# Tuning a nanobody against a MarR family regulator

The target is a DNA-binding MarR family transcriptional regulator from the Terrabacteria group.

Target sequence: MAHPRWLDEEQQRTWRAYLAATRLVFERVERQMQSDSGMPQAYYEILVRLSEAPEHTLRMSLLATSSLSSRSRVSHAVARMEESGWIRRRSCPTDRRGQLAELTDEGMRVLREAAPGHATTVQEVLFDGLSPGQQAALLDVGEALVAHLSTGRTWPADDDSGSCPDDDAPGAEGCPDDSATG

Starting nanobody, numbered sequentially along its chain: EVKLVESGGGLVQPGGSLRLSCAASGGLVFYYRVGWYRQTPGKQRDLVADIYREGALKYGDSVKGRFTISRDNTKNTVYLQMNSLKPEDTAVYYCARKPGFFAFGPGPGETYWGQGTQVTVSS

Folding the sequences together gives this model.
Amino acid sequence: MAHPRWLDEEQQRTWRAYLAATRLVFERVERQMQSDSGMPQAYYEILVRLSEAPEHTLRMSLLATSSLSSRSRVSHAVARMEESGWIRRRSCPTDRRGQLAELTDEGMRVLREAAPGHATTVQEVLFDGLSPGQQAALLDVGEALVAHLSTGRTWPADDDSGSCPDDDAPGAEGCPDDSATG
Amino acid sequence: EVKLVESGGGLVQPGGSLRLSCAASGGLVFYYRVGWYRQTPGKQRDLVADIYREGALKYGDSVKGRFTISRDNTKNTVYLQMNSLKPEDTAVYYCARKPGFFAFGPGPGETYWGQGTQVTVSS
């Protein structure tokens, strides 16, 4: 490689500020969730996503894609949350490799109990430290980066609904178990 | 300010196709549940198709297999591809941005509606 496009002095300052700020914000958010609610922030995020999904249910693959996380990391989290009674897993009826994660009533209760402290923390660590102009600039930058990084992709993919194929057929009760393929 | 602007409606023969577009501003469609609804005179607005933040899709029973919802995050636009159109599909079609879970504040937010675009399917 002849010459990489090194960051200039101003770009380096910007990158260091961005990196430090995001690390500090997310460390505080993680600490609060662990301390006050006894769960990792990643679990809280899964509960929120499921609560916003149709019938509180998503395919594991879509849950991983929407959280920008590996399938294995999401599978591990969901397994632990299932042990706690917060999520129920089941196989897709028409896709033997597909698994669904469904938010339980207990999971919804846990989410509702954790939400106020999370919101307060986000307010304190991010918004309280910024002027209205800075908040607007943060929004503009965030949306620009999202648009840039999602260029040329239909995120998520157009043909992947994140749910099982239609199971309106009489007697259908869920996805077949395909855990043997593993 | 949230704005949703529908386009692509018109007159088409039975069996034909149309593609509706919903150009959004005041928030990325990437973050929200966005959908298409339709209304005939004297009736309530019926769900046609929703796309959820995570990409899960839901269709009304009468359009499943014929209509496809999608979104393009680069253009901040949600589309409805309507194939095999029937006279029963004649309606005003509205784009809607639905509220999310209220983990950060009291209650769900409000639904934002576009102005609507007329689709007419007749010979």

Every structure here is computed, and every outcome comes from a predicted interface score, not a measurement.

## Trial 1: G27K

The CDR1 replacement G27K ranks worse than the starting design. Glycine only grazes target E143, whereas lysine rests against it without forming a salt bridge. The nanobody also moves, and its E54 loses contact with target R49, so the added bulk may disturb the fit elsewhere.

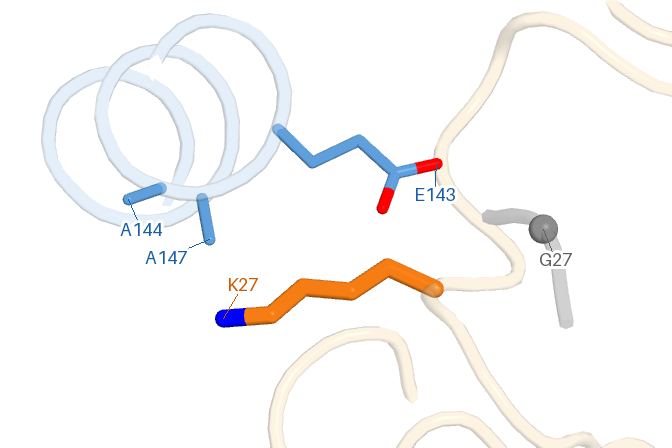
G27K near target E143, A144 and A147, with the old residue in gray, the new in orange and the target's in blue. Dashes in these pictures mark polar contacts in a single prediction; the description keeps to bonds found in a majority of the models.

## Trial 2: G55T, F104T

Pairing G55T in CDR2 with F104T in CDR3 ranks far worse than the start. Binder G55 lies at the edge of target L62, P156 and S161, while F104 leans on target H118 and A119. The variant cannot be placed reliably. Crowding at the glycine or loss of the aromatic ring could be responsible.

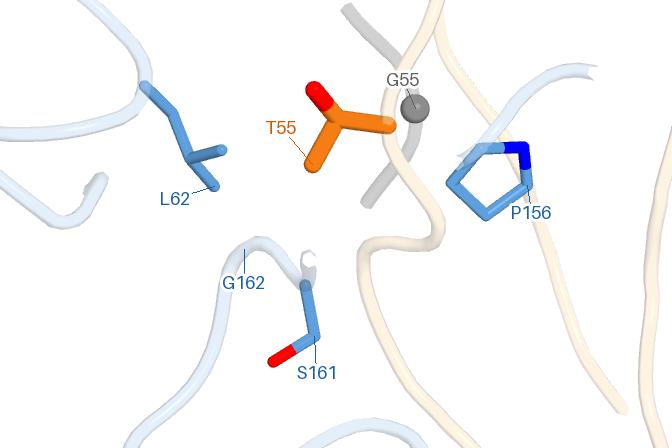
G55T with target L62, P156, S161 and G162.

## Trial 3: L57V, F102W

With L57V in CDR2 and F102W in CDR3, the design ranks about level with the start. Valine exchanges leucine's glancing contacts for a firmer one with target P156, and neither aromatic residue at binder position 102 engages steadily. Binder R71 gains a backbone hydrogen bond with target W155, but the added contacts bring no clear benefit, and neither replacement is kept.

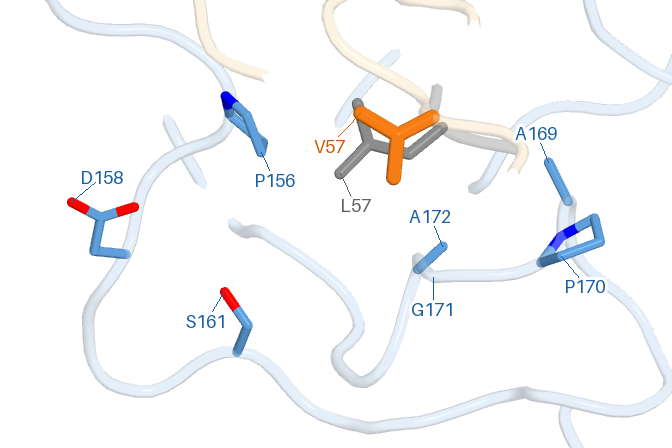
L57V near target P156, D158 and S161.

## Trial 4: Y31K

Y31K in CDR1 underperforms badly in silico. Tyrosine only brushes target E143 and V146, yet with lysine the model finds no dependable binding arrangement. The ring may support the loop's shape or suit the nonpolar valine better than a charge does.

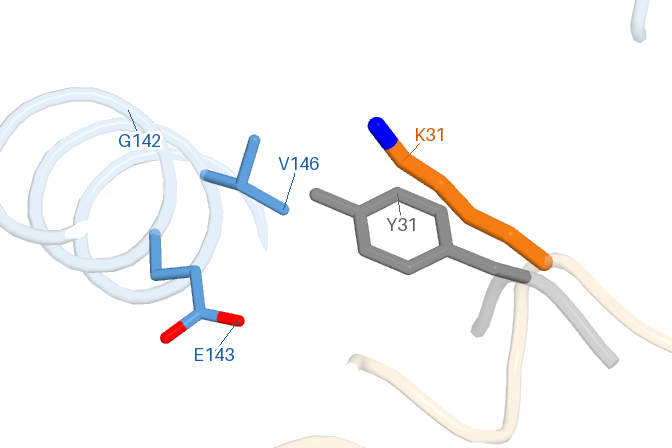
Y31K beside target G142, E143 and V146.

## Trial 5: G27H, G55H, A56Q, F101M

Combining G27H, G55H, A56Q and F101M across the three CDRs is far inferior by the score. In the starting design, A56 meets target P54 and shares a backbone hydrogen bond with target S161, while F101 lies against target E52 and L111. The variant's placement is too uncertain to show what survives, and no single replacement can be blamed.

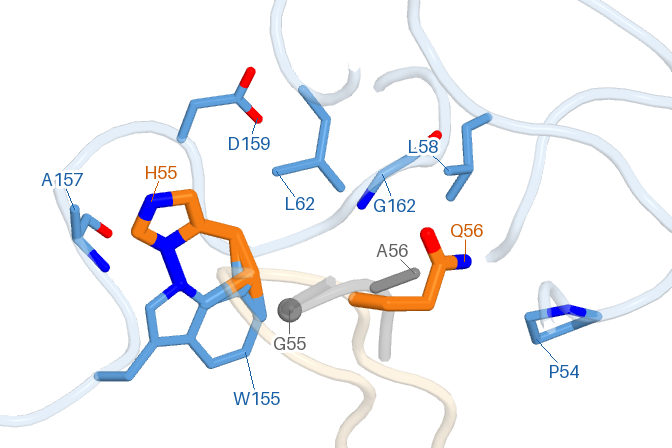
A56Q and G55H near target P54, L58, L62 and W155.

## Trial 6: F102R

F102R in CDR3 leaves the ranking essentially unchanged and is not kept. The nanobody repositions, but arginine, like phenylalanine, finds no lasting partner. In this design, the position seems too loosely engaged for its chemistry to matter much.

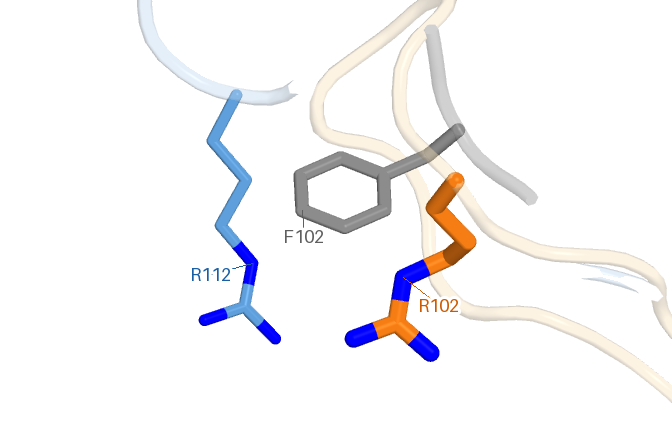
F102R with target R112.

## Trial 7: F30Y, G100R

Together, F30Y in CDR1 and G100R in CDR3 rank worse, so the start remains the running best. Arginine forms a salt bridge with target E52, which glycine only skims. Tyrosine retains target V146 but trades W155 for S150, and binder A56 leaves target P54. These losses may outweigh the new charge pair.

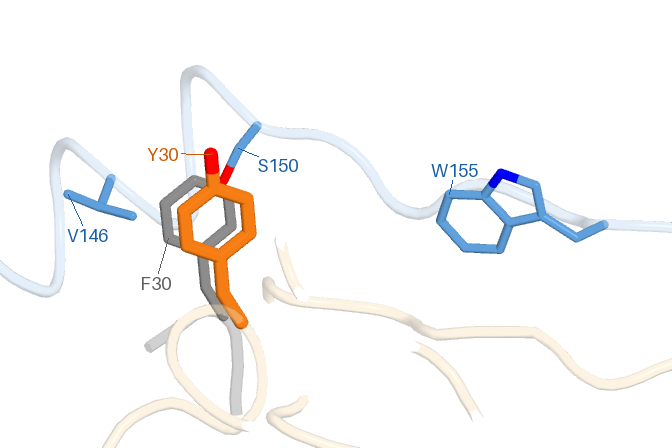
F30Y among target V146, S150 and W155.

## Trial 8: F30I, P99D, F101G, F102L

F30I in CDR1, with P99D, F101G and F102L in CDR3, outperforms the start in silico, and all four are carried forward. Binder I30 keeps target V146 and swaps W155 for P156, while position 99 stays unengaged.

Removing the ring of F101 gives up its hold on target E52 and L111. However, L102 now nestles against target M108, L111 and R112, and binder A103 reaches target V48. Glycine may free the loop to present leucine to this largely nonpolar helical surface, although the replacements' effects cannot be separated.

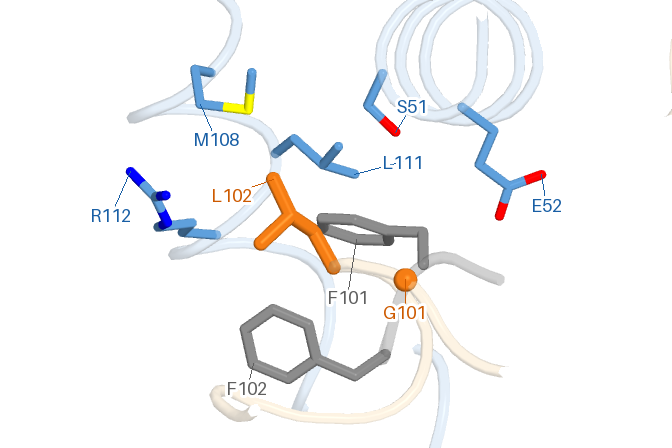
F101G and F102L with target S51, E52, M108, L111 and R112.

## Trial 9: L102F, A103G

The CDR3 pair L102F and A103G underperforms the new running best in silico. Phenylalanine retains target M108 and R112 but misses L111. Glycine loses alanine's contact with target V48 and only skims Y44 and H118. Each removes a hydrophobic contact, so either could account for the decline.

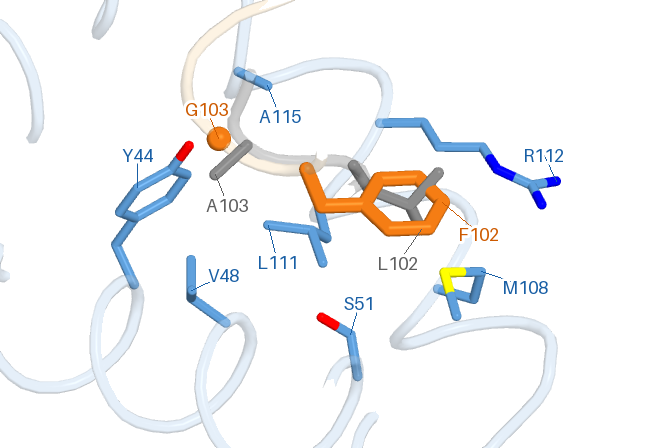
L102F and A103G near target Y44, V48, M108, L111 and R112.

## Trial 10: Y31F

Y31F in CDR1 is superior by the score and joins the running best. Tyrosine at this stage rests against target E143; without the hydroxyl, the ring settles on target V146. Elsewhere, binder L57 meets target D159, and framework R71 hydrogen-bonds to the backbone of target A157. Taken with Y31K, this suggests that a nonpolar ring suits the position.

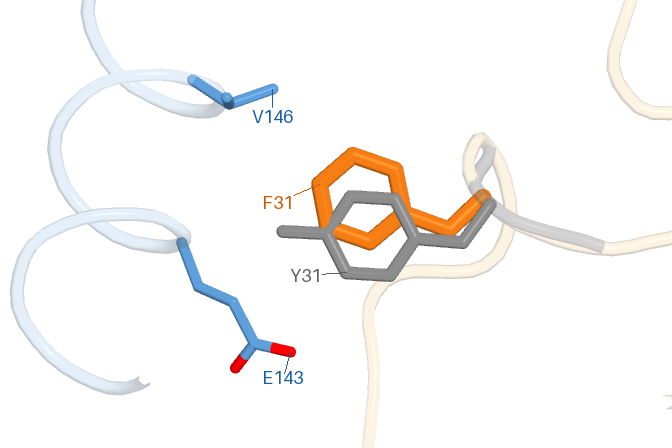
Y31F beside target E143 and V146.

## Trial 11: G27R, I30L, Y52F, R53S

G27R and I30L in CDR1, plus Y52F and R53S in CDR2, rank far worse than the running best. Serine loses arginine's salt bridge to target E52, and leucine gives up target P156 for faint contacts. Binder F52 preserves the contacts with target A53 and P54 and adds E52, while R27 leans on target E143. The lost salt bridge is a plausible cause, but so is bulk at position 27, given the G27K result.

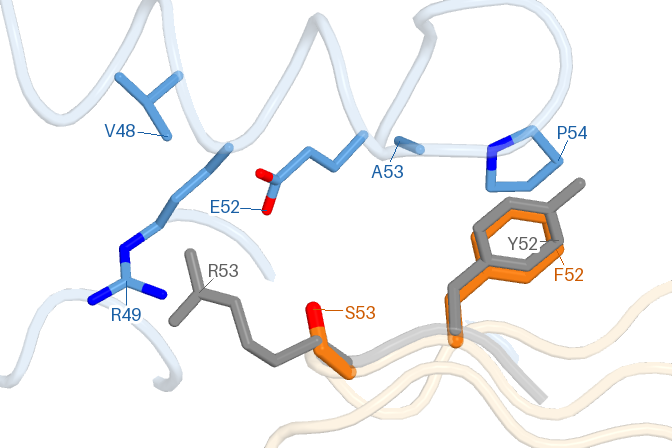
Y52F and R53S with target V48, R49, E52, A53 and P54.

## Trial 12: E54A, P106F

The design with E54A in CDR2 and P106F in CDR3 ranks better and becomes the running best. Glutamate contacts target R49, L58 and S66 but sits near the negative charge of target E52. Alanine keeps only L58, probably relieving that repulsion.

Where proline has no stable partner, F106 lies against target V48, L111 and A115 and makes a backbone hydrogen bond to target R112. Framework R71 and N73 also settle against target W155 and S150, respectively. Charge relief and hydrophobic burial may both contribute, but neither is tested alone.

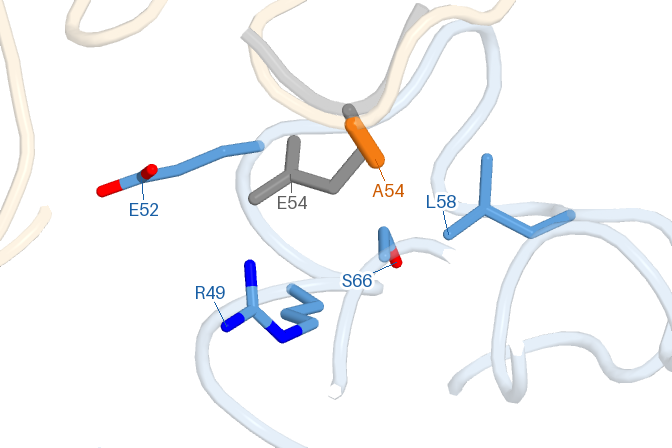
E54A among target R49, E52, L58 and S66.

## Trial 13: Y52V

By the score, Y52V in CDR2 is inferior to the running best. Valine keeps target A53 and P54 and even adds E52, so its own contacts do not explain the drop. The nanobody moves, however, separating its A56 from target P54 and its N73 from target S150. The larger ring may help set the binding orientation.

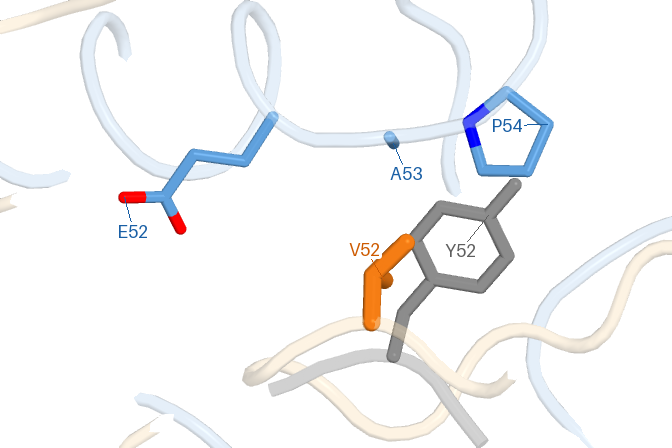
Y52V beside target E52, A53 and P54.

## Trial 14: L28N, F106S

L28N in CDR1 with F106S in CDR3 underperforms by a wide margin in silico. Asparagine replaces leucine's packing against target E143 and V146 with a backbone hydrogen bond to E143. Serine retains none of phenylalanine's contacts with target V48, L111, R112 and A115. Both polar replacements strip away hydrophobic contact, the likely cause, though their shares are unknown.

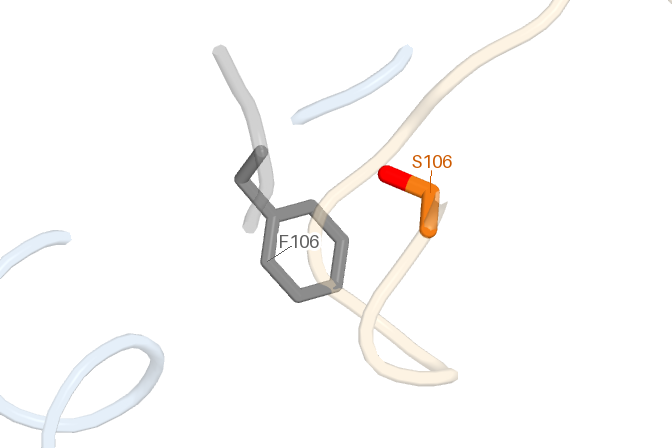
F106S, with the old binder laid onto the new pose and no target residue close enough to draw.

## Trial 15: Y59L

Y59L in CDR2 roughly ties with the running best and is not adopted. Tyrosine only brushes target S161, and leucine has no consistent partner, suggesting a peripheral position. Binder R71 slips off target W155 without evident cost.

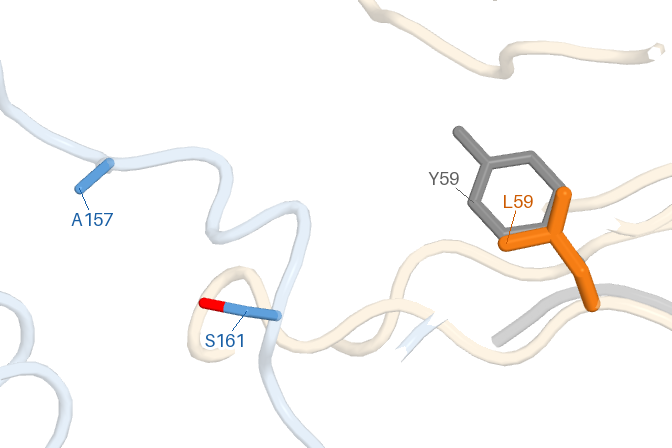
Y59L near target A157 and S161.

## Trial 16: G107E

G107E in CDR3 performs comparably in silico, leaving the running best in place. Glutamate turns a faint contact with target R112 into a salt bridge, but binder F106 loses its backbone hydrogen bond to that residue. Binder R71 also trades target W155 for a salt bridge with D158. The gains and losses may cancel.

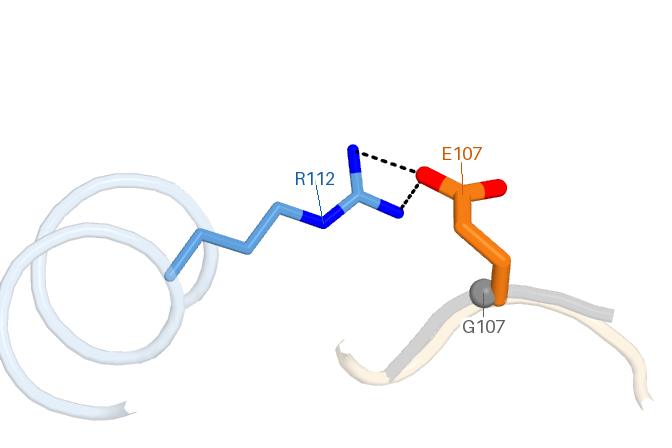
G107E with target R112.

## What the predictions favor

The overall best is the design from trial 12, which ranks far better than the start and has a confidently predicted interface. It carries F30I, Y31F, E54A, P99D, F101G, F102L and P106F.

Final sequence: EVKLVESGGGLVQPGGSLRLSCAASGGLVIFYRVGWYRQTPGKQRDLVADIYRAGALKYGDSVKGRFTISRDNTKNTVYLQMNSLKPEDTAVYYCARKDGGLAFGFGPGETYWGQGTQVTVSS

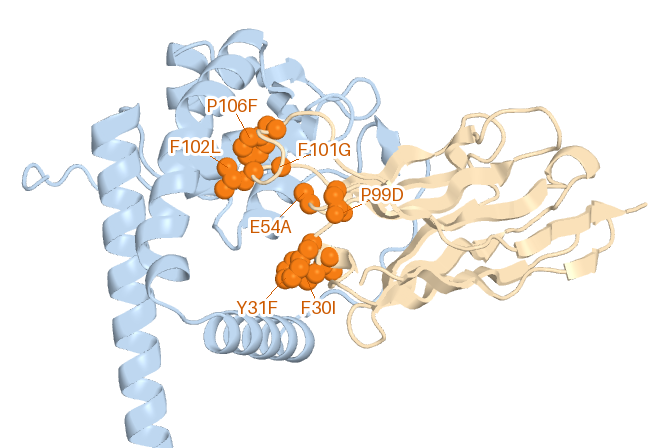
The final complex, with the target in pale blue, the binder in pale orange and side chains that differ from the start as orange spheres.

The predictions favor hydrophobic side chains on two helical surfaces. In CDR1, L28, I30 and F31 gather around target V146, with phenylalanine the best residue tried at 31. In CDR3, L102 now covers target A115, H118 and A119, while aromatic F106 covers target V48, L111 and A115.

In CDR2, they favor a ring at 52 against target A53 and P54, arginine at 53 paired with target E52, and a small neutral residue at 54 beside target L58. Support for most individual positions comes from combined replacements, so it is less direct than for 31 and 52.

The predictions disfavor lysine at binder positions 27 and 31, along with combinations that enlarge G55, remove the ring of F104, or make L28 and F106 polar. Added salt bridges bring no net gain in these trials, whereas every improvement includes new nonpolar contact.